# Side-chain requirements of a minibinder against a transcription-repair-coupling factor domain

A binder for this site had to cover a chemically mixed surface, where proline, valine and leucine side chains lay among amides, carboxylates and loop backbone. Burying nonpolar groups is generally favorable, whereas burying a polar group carries a cost unless it finds a partner. The target was a transcription-repair-coupling factor C-terminal domain-containing protein from Gammaproteobacteria, and the binder was a 68-residue miniprotein with three helices. All structures and outcomes described here were computational predictions, untested by experiment.

Target sequence: MNLHVQELIPDDYLPDVHMRLILYKRIANADTFDALDDLKAEVIDRFGALPEAARSLFRSTEIRLASEALGIARIDVGPASGRLDFDADTPVHPLTVVGLVQGEADVYRLEDATTLRFSSATLAEPEARFEFVEGLLERLAPPVPAPVPASVAATA

Starting binder sequence: GFFSFEEFRKDPEFLKKIRRELGKNFKSFLKEYLELRKENPKLDFSKLSELEERFERRLRRLLRELRQ

Predicted starting complex, target first:
């Protein structure tokens, strides 16, 4: 996963190299949004308000967690264009993807059955790039796969 | 923010089964869509609605089979 933004924790925020390396590892190993939120709160409590690079690191990690939940194997987003690669067990509703490609053909296109490509001038700025990706993942998030009674087969 | 499939996060084994089968249907459906678009570049709402109905029927059948 790569959003091409500065995510290195500054020396003047956390000077101890060993502690910085441990923090990177804890962030990378966070498996849930709650665990990541707890870690963020701990870091703020111990070292103060997050500098921009640390905010970006936590924000990118939230995007990673969201993408894993959506069965997205790869995100690569630069200043002009980006891509999402869907993995073998994606729960994303395929008609959501079709809706993006049909309704916003100047932004989204399917390269193949697993690769959604996109381009936008808004990707040039890192804040807007984050907002674009977060918005896209929110749009791809399915509701519960079926509007379900106890017996899904009986729904209609 | 968080995404809206909280119900399925509560049962990891059921979620794994559903995600595997949904992923197969995702790829199959997008391949079908790409073939239709290649043959008919100006797809209209009628054909998109037919594709949606077929997908929803396949999804309902899949979820019924996975409960067994």
């Amino acid at each position: 996963m790569n959003l091409h933004v500065q995510e290195l924790i500054p020396d003047d925020y956390l000077p101890d190299v060993h502690m910085r390396l441990i923090l990177y590892k804890r962030i990378a190993n966070a498996d849930t949004f709650d665990a990541l939120d707890d870690l963020k709160a701990e870091v703020i409590d111990r070292f103060g308000a997050l500098p921009e690079a640390a905010r970006s690191l936590f924000r990118s990690t939230e995007i990673r967690l969201a993408s894993e939940a959506l069965g997205i194997a790869r995100i690569d987003v630069g200043p002009a264009s980006g891509r999402l690669d869907f993995d073998a067990d994606t729960p994303v509703h395929p008609l959501t993807v079709v809706g993006l490609v049909q309704g916003e053909a100047d932004v989204y296109r399917l390269e193949d059955a697993t690769t959604l490509r996109f381009s936008s001038a808004t990707l040039a700025e890192p804040e807007a790039r984050f907002e674009f990706v977060e918005g896209l993942l929110e749009r791809l998030a399915p509701p519960v796969p079926a509007p379900v009674p106890a017996s899904v087969a009986a729904t209609a | 923010g968080f995404f809206s499939f909280e119900e399925f996060r509560k049962d990891p084994e059921f979620l794994k089964k559903i995600r595997r089968e949904l992923g197969k249907n995702f790829k199959s459906f997008l391949k079908e869509y790409l073939e239709l678009r290649k043959e008919n570049p100006k797809l209209d709402f009628s054909k998109l609605s037919e594709l949606e109905e077929r997908f929803e029927r396949r999804l309902r059948r899949l979820l019924r089979e996975l409960r067994q």

In the starting model, helix 2 of the binder lay across a target loop around Pro91, the helix beginning near Pro94, and a strand bearing Leu110. Each variant was made from, and compared with, the best design at that point, called the parent. Mutations always refer to the binder.

## The face of helix 2 and the end of helix 3

Predicted affinity for the target was reduced after Y33F. In the parent, Tyr33 of helix 2 packed against target Val98, Gln102 and Leu110 and formed a hydrogen bond with Gln102. Phenylalanine kept the ring but lacked the hydroxyl, and the variant could not be placed reliably on the target. This suggested that the polar tip mattered in addition to the aromatic surface.

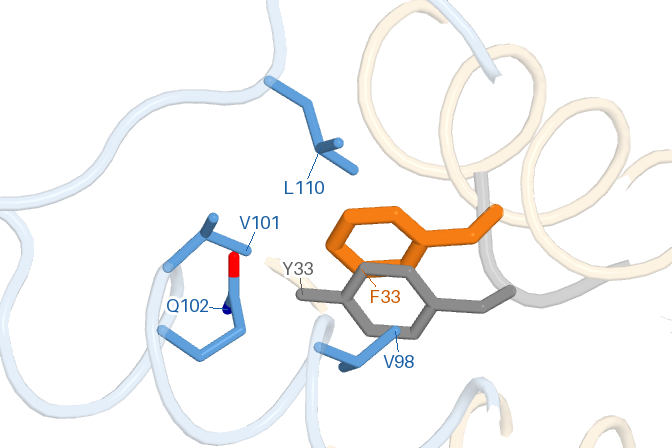
Y33F beside target Val98, Val101, Gln102 and Leu110, with the old side chain in gray, the new one in orange and target residues in blue. Only one of the repeated predictions is pictured each time, with dashes for its possible hydrogen bonds; only those that persist from model to model count as bonds in the text.

The computed change in binding for F26V, also in helix 2, was a decrease. Phe26 had nestled among target Phe86, Thr90, Val92, His93, Pro94 and Val97, a largely nonpolar pocket. The variant gave no dependable model of the complex. Valine was probably too short to fill this space, and its β-branched side chain is also less suited to a helix.

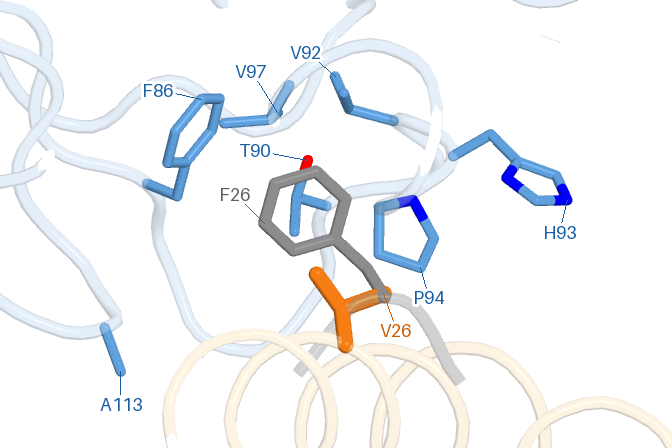
F26V among target Phe86, Thr90, Val92, His93, Pro94 and Val97.

Following R64H, near the end of helix 3, the target was predicted to be bound about as well as by the parent. Neither residue made a lasting contact with the target. The binder shifted, losing the hydrogen bond from its Arg19 to the backbone of target Asp89 and the packing of its Leu22 on target Pro91, without an evident net cost. The parent was retained.

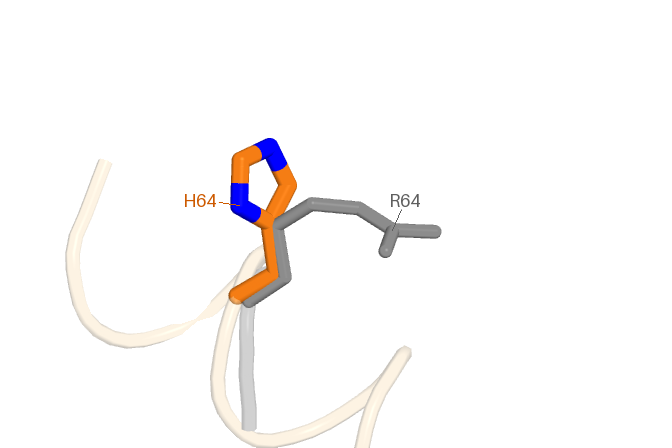
R64H, with the old binder laid onto the new pose and no target residue near enough to be drawn.

Modelled affinity was greatly reduced after Y33E, and the binder's placement became uncertain. Glutamate could in principle accept a hydrogen bond from target Gln102, but it removed the tyrosine ring and would have brought a charge close to target Val98 and Leu110. Taken with the milder loss for phenylalanine, this implied that both the ring and the hydroxyl of Tyr33 contributed.

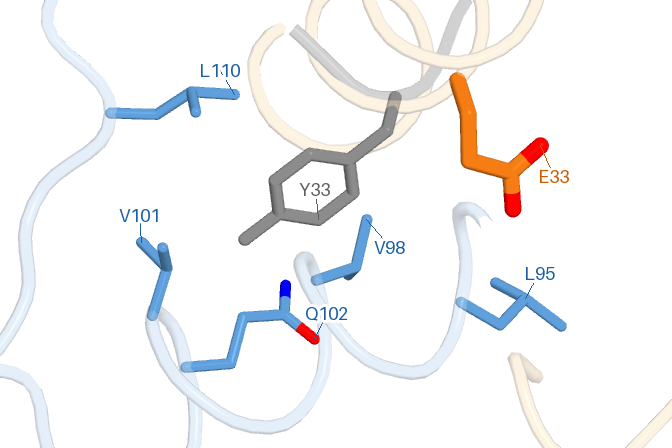
Y33E near target Leu95, Val98, Val101, Gln102 and Leu110.

For the combination F5V, F26L and L43A, the predicted change in binding was a decrease. In the parent, Phe5 of helix 1 rested on target Leu70, Phe26 occupied its pocket, and Leu43, in the loop after helix 2, grazed target Gln102. All three side chains became smaller, and no reliable arrangement emerged. Poorer filling of the pocket by leucine would agree with the valine result, but the loss could not be assigned to any one mutation.

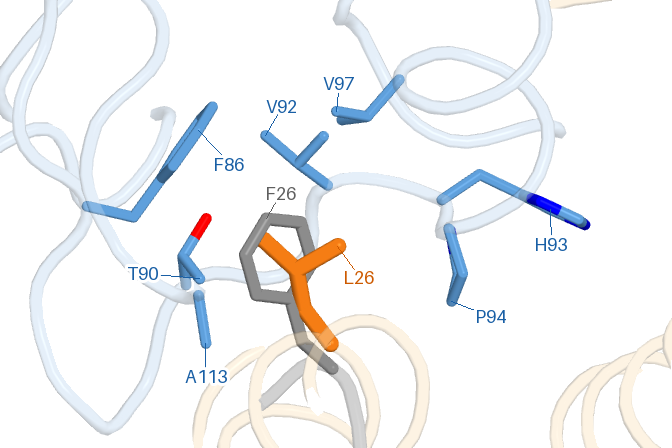
F26L among target Phe86, Thr90, Val92, His93, Pro94 and Val97.

## The N-terminus and the margins of the interface

With F3R, in the binder's N-terminal loop, the target was expected to be bound about as well as by the parent. Phe3 had no persistent contact with the target. In a shifted pose, Arg3 packed on target Phe33 and formed salt bridges with target Asp34 and Asp37. Such exposed charge pairs compete with water, which may explain why they brought no net gain. The mutation was not carried forward.

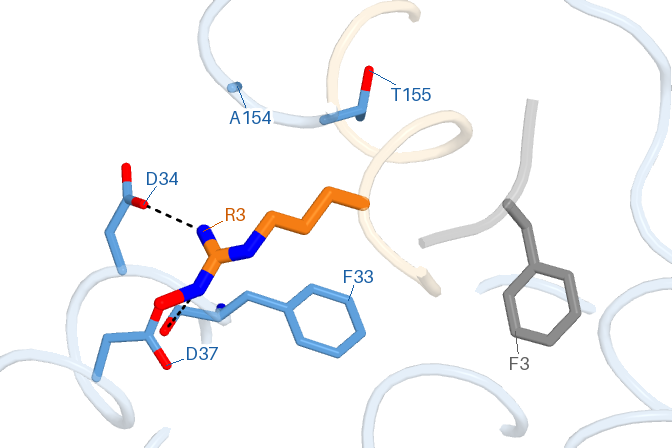
F3R near target Phe33, Asp34 and Asp37, with the old binder laid onto the new pose.

Computed affinity fell sharply after L34F. Leu34 of helix 2 had packed against target Leu110 and Asp112, and with phenylalanine there the complex was no longer modelled convincingly. Both side chains are hydrophobic, so shape was the likelier cause: a larger, rigid ring may not have fitted where the helix met the target strand.

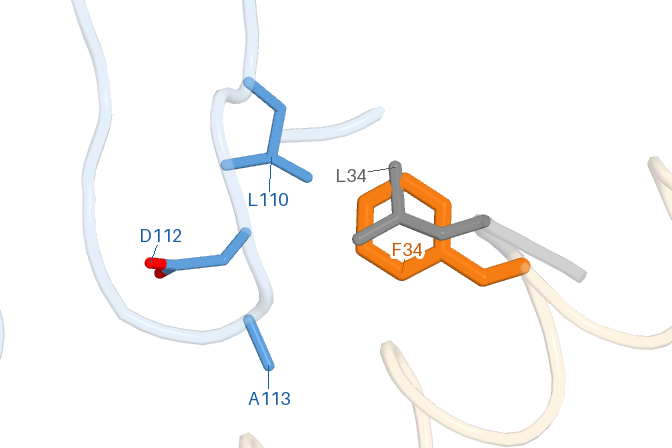
L34F beside target Leu110, Asp112 and Ala113.

The modelled change in binding for E52D, in helix 3, was a decrease. Glu52 had packed on target Leu95, and the shorter aspartate still did so. The binder moved, gaining contacts from its Phe8, Phe14 and Phe45 to target Phe33, Pro145 and Gln102, respectively. The contacts did not account for the loss, although aspartate's weaker preference for helices may have played a part.

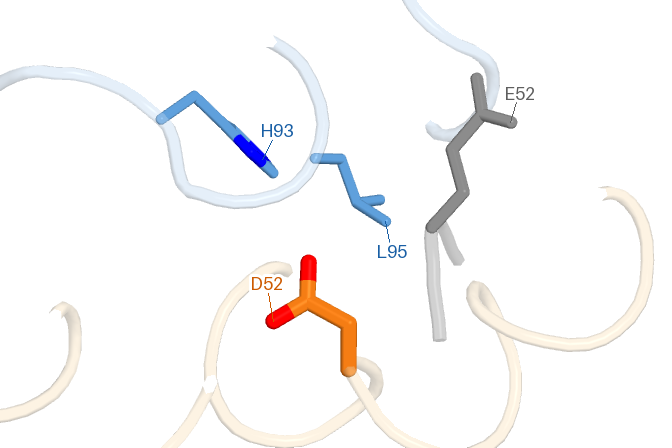
E52D beside target His93 and Leu95, with the old binder laid onto the new pose.

Following K27A, the target was predicted to be bound less well than by the parent. Lys27 of helix 2 had packed on target Thr114, and the alanine variant had no well-defined position on the target. Lysine offers a long aliphatic stem as well as a charge, and removing that stem plausibly uncovered this edge of the interface.

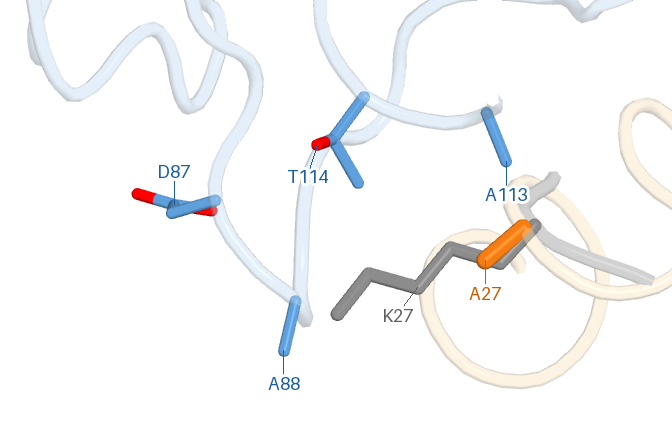
K27A near target Asp87, Ala88, Ala113 and Thr114.

## Helix 2 along the target loops

Predicted affinity was much reduced after F26W, which left no trustworthy model of the complex. Tryptophan preserved the aromatic character of Phe26, but its fused rings were probably too large for the space between target Phe86, Pro94 and Val97. Enlarging this side chain thus appeared more damaging than shrinking it.

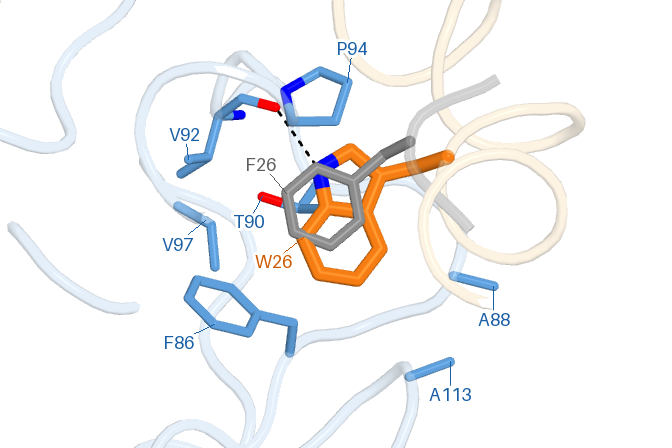
F26W among target Phe86, Ala88, Thr90, Val92, Pro94 and Val97.

The computed change in binding for G23K was a decrease. Gly23 of helix 2 had approached the target closely enough to form a backbone-to-backbone hydrogen bond with Thr90. Lysine has the same backbone groups, but its side chain may have obstructed that approach. The variant's placement was too uncertain to confirm this.

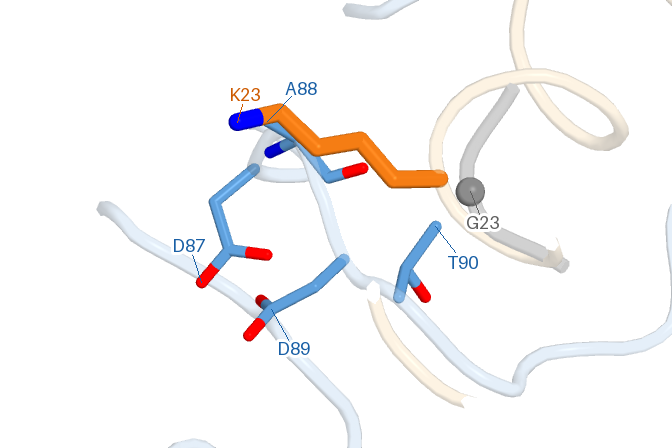
G23K near target Asp87, Ala88, Asp89 and Thr90, with the variant laid onto the earlier design's pose.

After F26Y, the target was expected to be bound far less well than by the parent, and no dependable pose was obtained. The only addition was a hydroxyl, which would have lengthened the side chain and pushed a polar group toward the pocket lined by target Phe86, Val92 and Val97. Together, the substitutions at position 26 pointed to a pocket closely matched to phenylalanine in size and polarity.

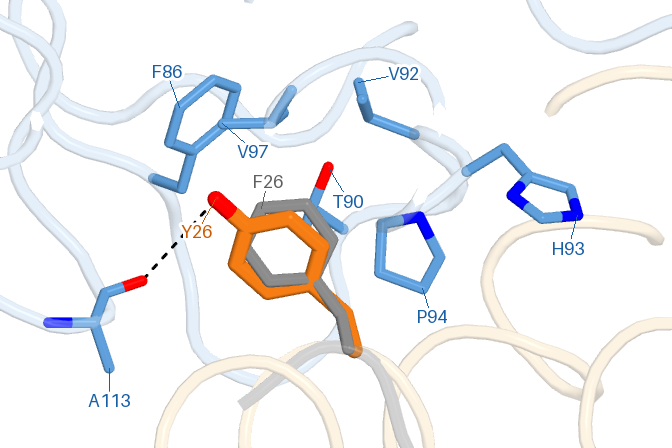
F26Y among target Phe86, Thr90, Val92, His93, Pro94 and Val97.

Modelled affinity was reduced after the combined mutations F2L, K27R and L30H. In the parent, N-terminal Phe2 made no consistent target contact, Lys27 lay on target Thr114, and Leu30 of helix 2 packed on target Pro94, Leu110 and Ala113. The variant could not be positioned with confidence. A polar imidazole on the nonpolar patch under Leu30 was a plausible cause, but its effect was not separated from those of the other mutations.

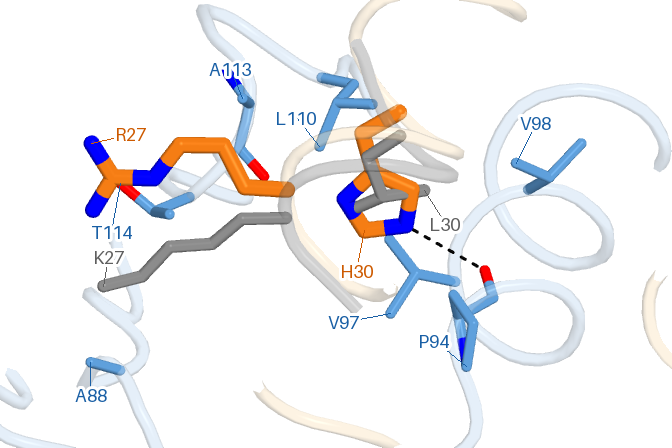
L30H and K27R near target Ala88, Pro94, Val97, Val98, Leu110, Ala113 and Thr114.

## The loop after helix 2 and the N-terminal helices

The predicted change in binding for L43V was an increase, and this variant became the parent. Leu43 had only brushed target Gln102, whereas Val43, in a shifted pose, formed a hydrogen bond to it through the binder's backbone. Because the valine side chain cannot make such a bond, its effect was presumably indirect. Its compact, β-branched shape may have favored a loop conformation that presented the backbone to Gln102.

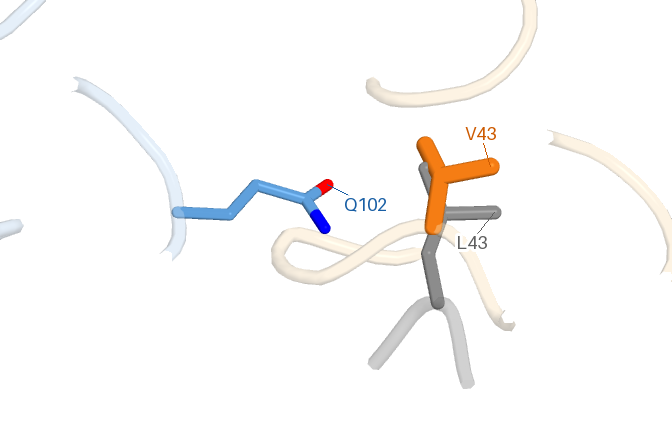
L43V beside target Gln102.

Following F5T, the target was predicted to be bound better than by the parent, and the mutation was kept alongside L43V. In that parent, Phe5 made only a glancing contact with target Pro145, and Thr5 made no lasting contact at all. The binder shifted, and its Arg19 lost a hydrogen bond to the backbone of target Ala69 and a salt bridge with target Asp89. These changes did not explain the gain, although they suggested that a large hydrophobic side chain was unnecessary at position 5.

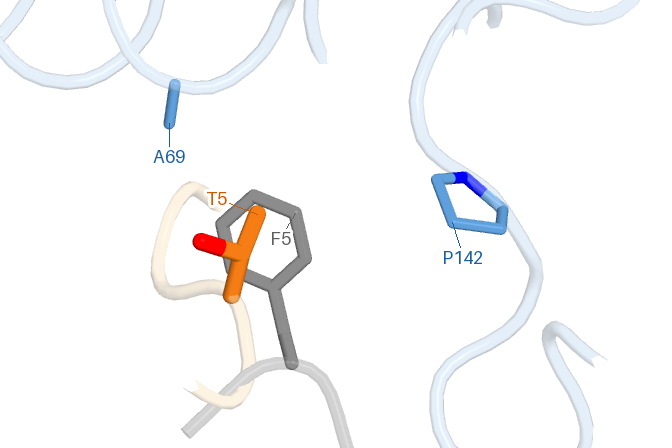
F5T near target Ala69 and Pro142.

Computed affinity improved after F2L, F3W and K42R, and all three were carried into the next parent. Positions 2 and 3 had no stable target contact before or after. In the loop after helix 2, Lys42 had scarcely reached target Gln102, whereas Arg42 packed against it and formed a hydrogen bond to its backbone. The broad guanidinium group suits both roles, making K42R an attractive explanation, but no variant tested it alone.

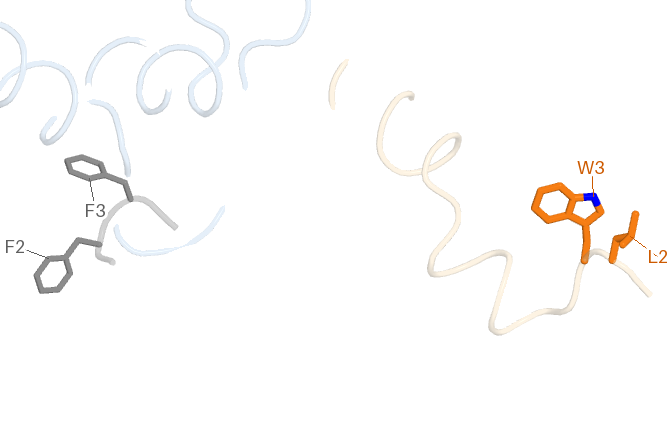
F3W and F2L, with the old binder laid onto the new pose and no target residue near enough to be drawn.

For R9K, R19E and R67A together, the modelled change in binding was a large decrease, and the parent was retained. Arg9 of helix 1 had grazed target Ala156, a contact that lysine did not keep, and position 67 in helix 3 stayed clear of the target in both designs. Arg19 of helix 2 had formed a hydrogen bond to the backbone of target Asp89 and packed on Pro91. Glu19 did neither, and as the binder shifted, its Leu22 also left Pro91.

Glutamate cannot donate that hydrogen bond and could have been repelled by Asp89. R19E was not isolated, however, and the R64H variant had lost the same hydrogen bond and Leu22 contact without a clear penalty. The charge reversal may therefore have mattered more than the missing contacts.

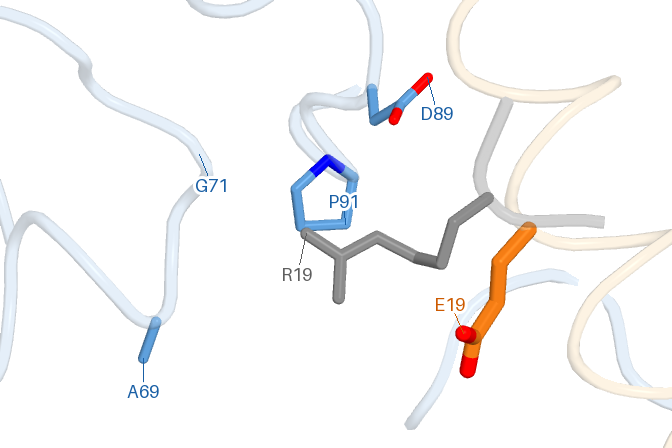
R19E near target Ala69, Gly71, Asp89 and Pro91.

## The interface as a whole

The best design carried F2L, F3W, F5T, K42R and L43V. It was predicted to bind far better than the starting design, and its interface was modelled with confidence.

Final binder sequence: GLWSTEEFRKDPEFLKKIRRELGKNFKSFLKEYLELRKENPRVDFSKLSELEERFERRLRRLLRELRQ

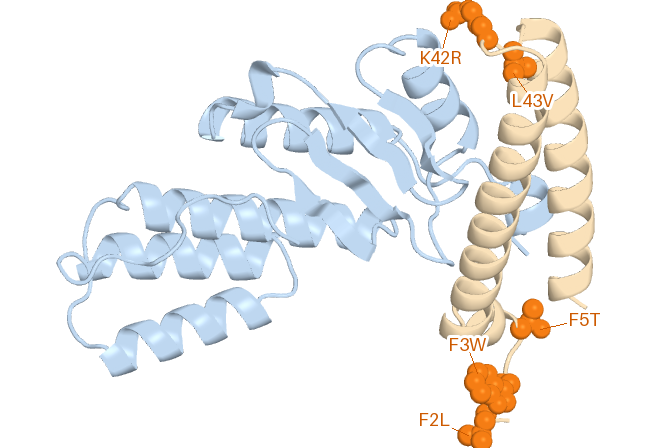
The final complex, with the target in pale blue, the binder in pale orange and side chains that differ from the start as orange spheres.

The predictions favored an interface carried by the original face of helix 2. The target pocket around Phe86, Val92 and Val97 was best served by phenylalanine at binder position 26, and the surface at target Val98, Gln102 and Leu110 by tyrosine at position 33, which supplied both a ring and a hydrogen bond. Leucine at positions 30 and 34 and the long side chain of Lys27 covered the target strand and the adjoining loop. Binder Phe29 and Leu22 added packing on target Pro94 and Pro91, and Leu48 and Glu52 of helix 3 lay on target Val98 and Leu95, respectively.

At the margins, the models favored hydrogen-bonding partners for target Gln102, supplied by binder Arg42 and the backbone of Val43, and retention of Arg19 near target Asp89. The evidence for both arginines came from combined mutations. The predictions disfavored a smaller, larger or more polar side chain at position 26, loss of the hydroxyl or ring at 33, an aromatic ring at 34, lysine in place of Gly23, and shortening of Lys27 or Glu52. More tentatively, they argued against a polar residue at 30 and a negative charge at 19.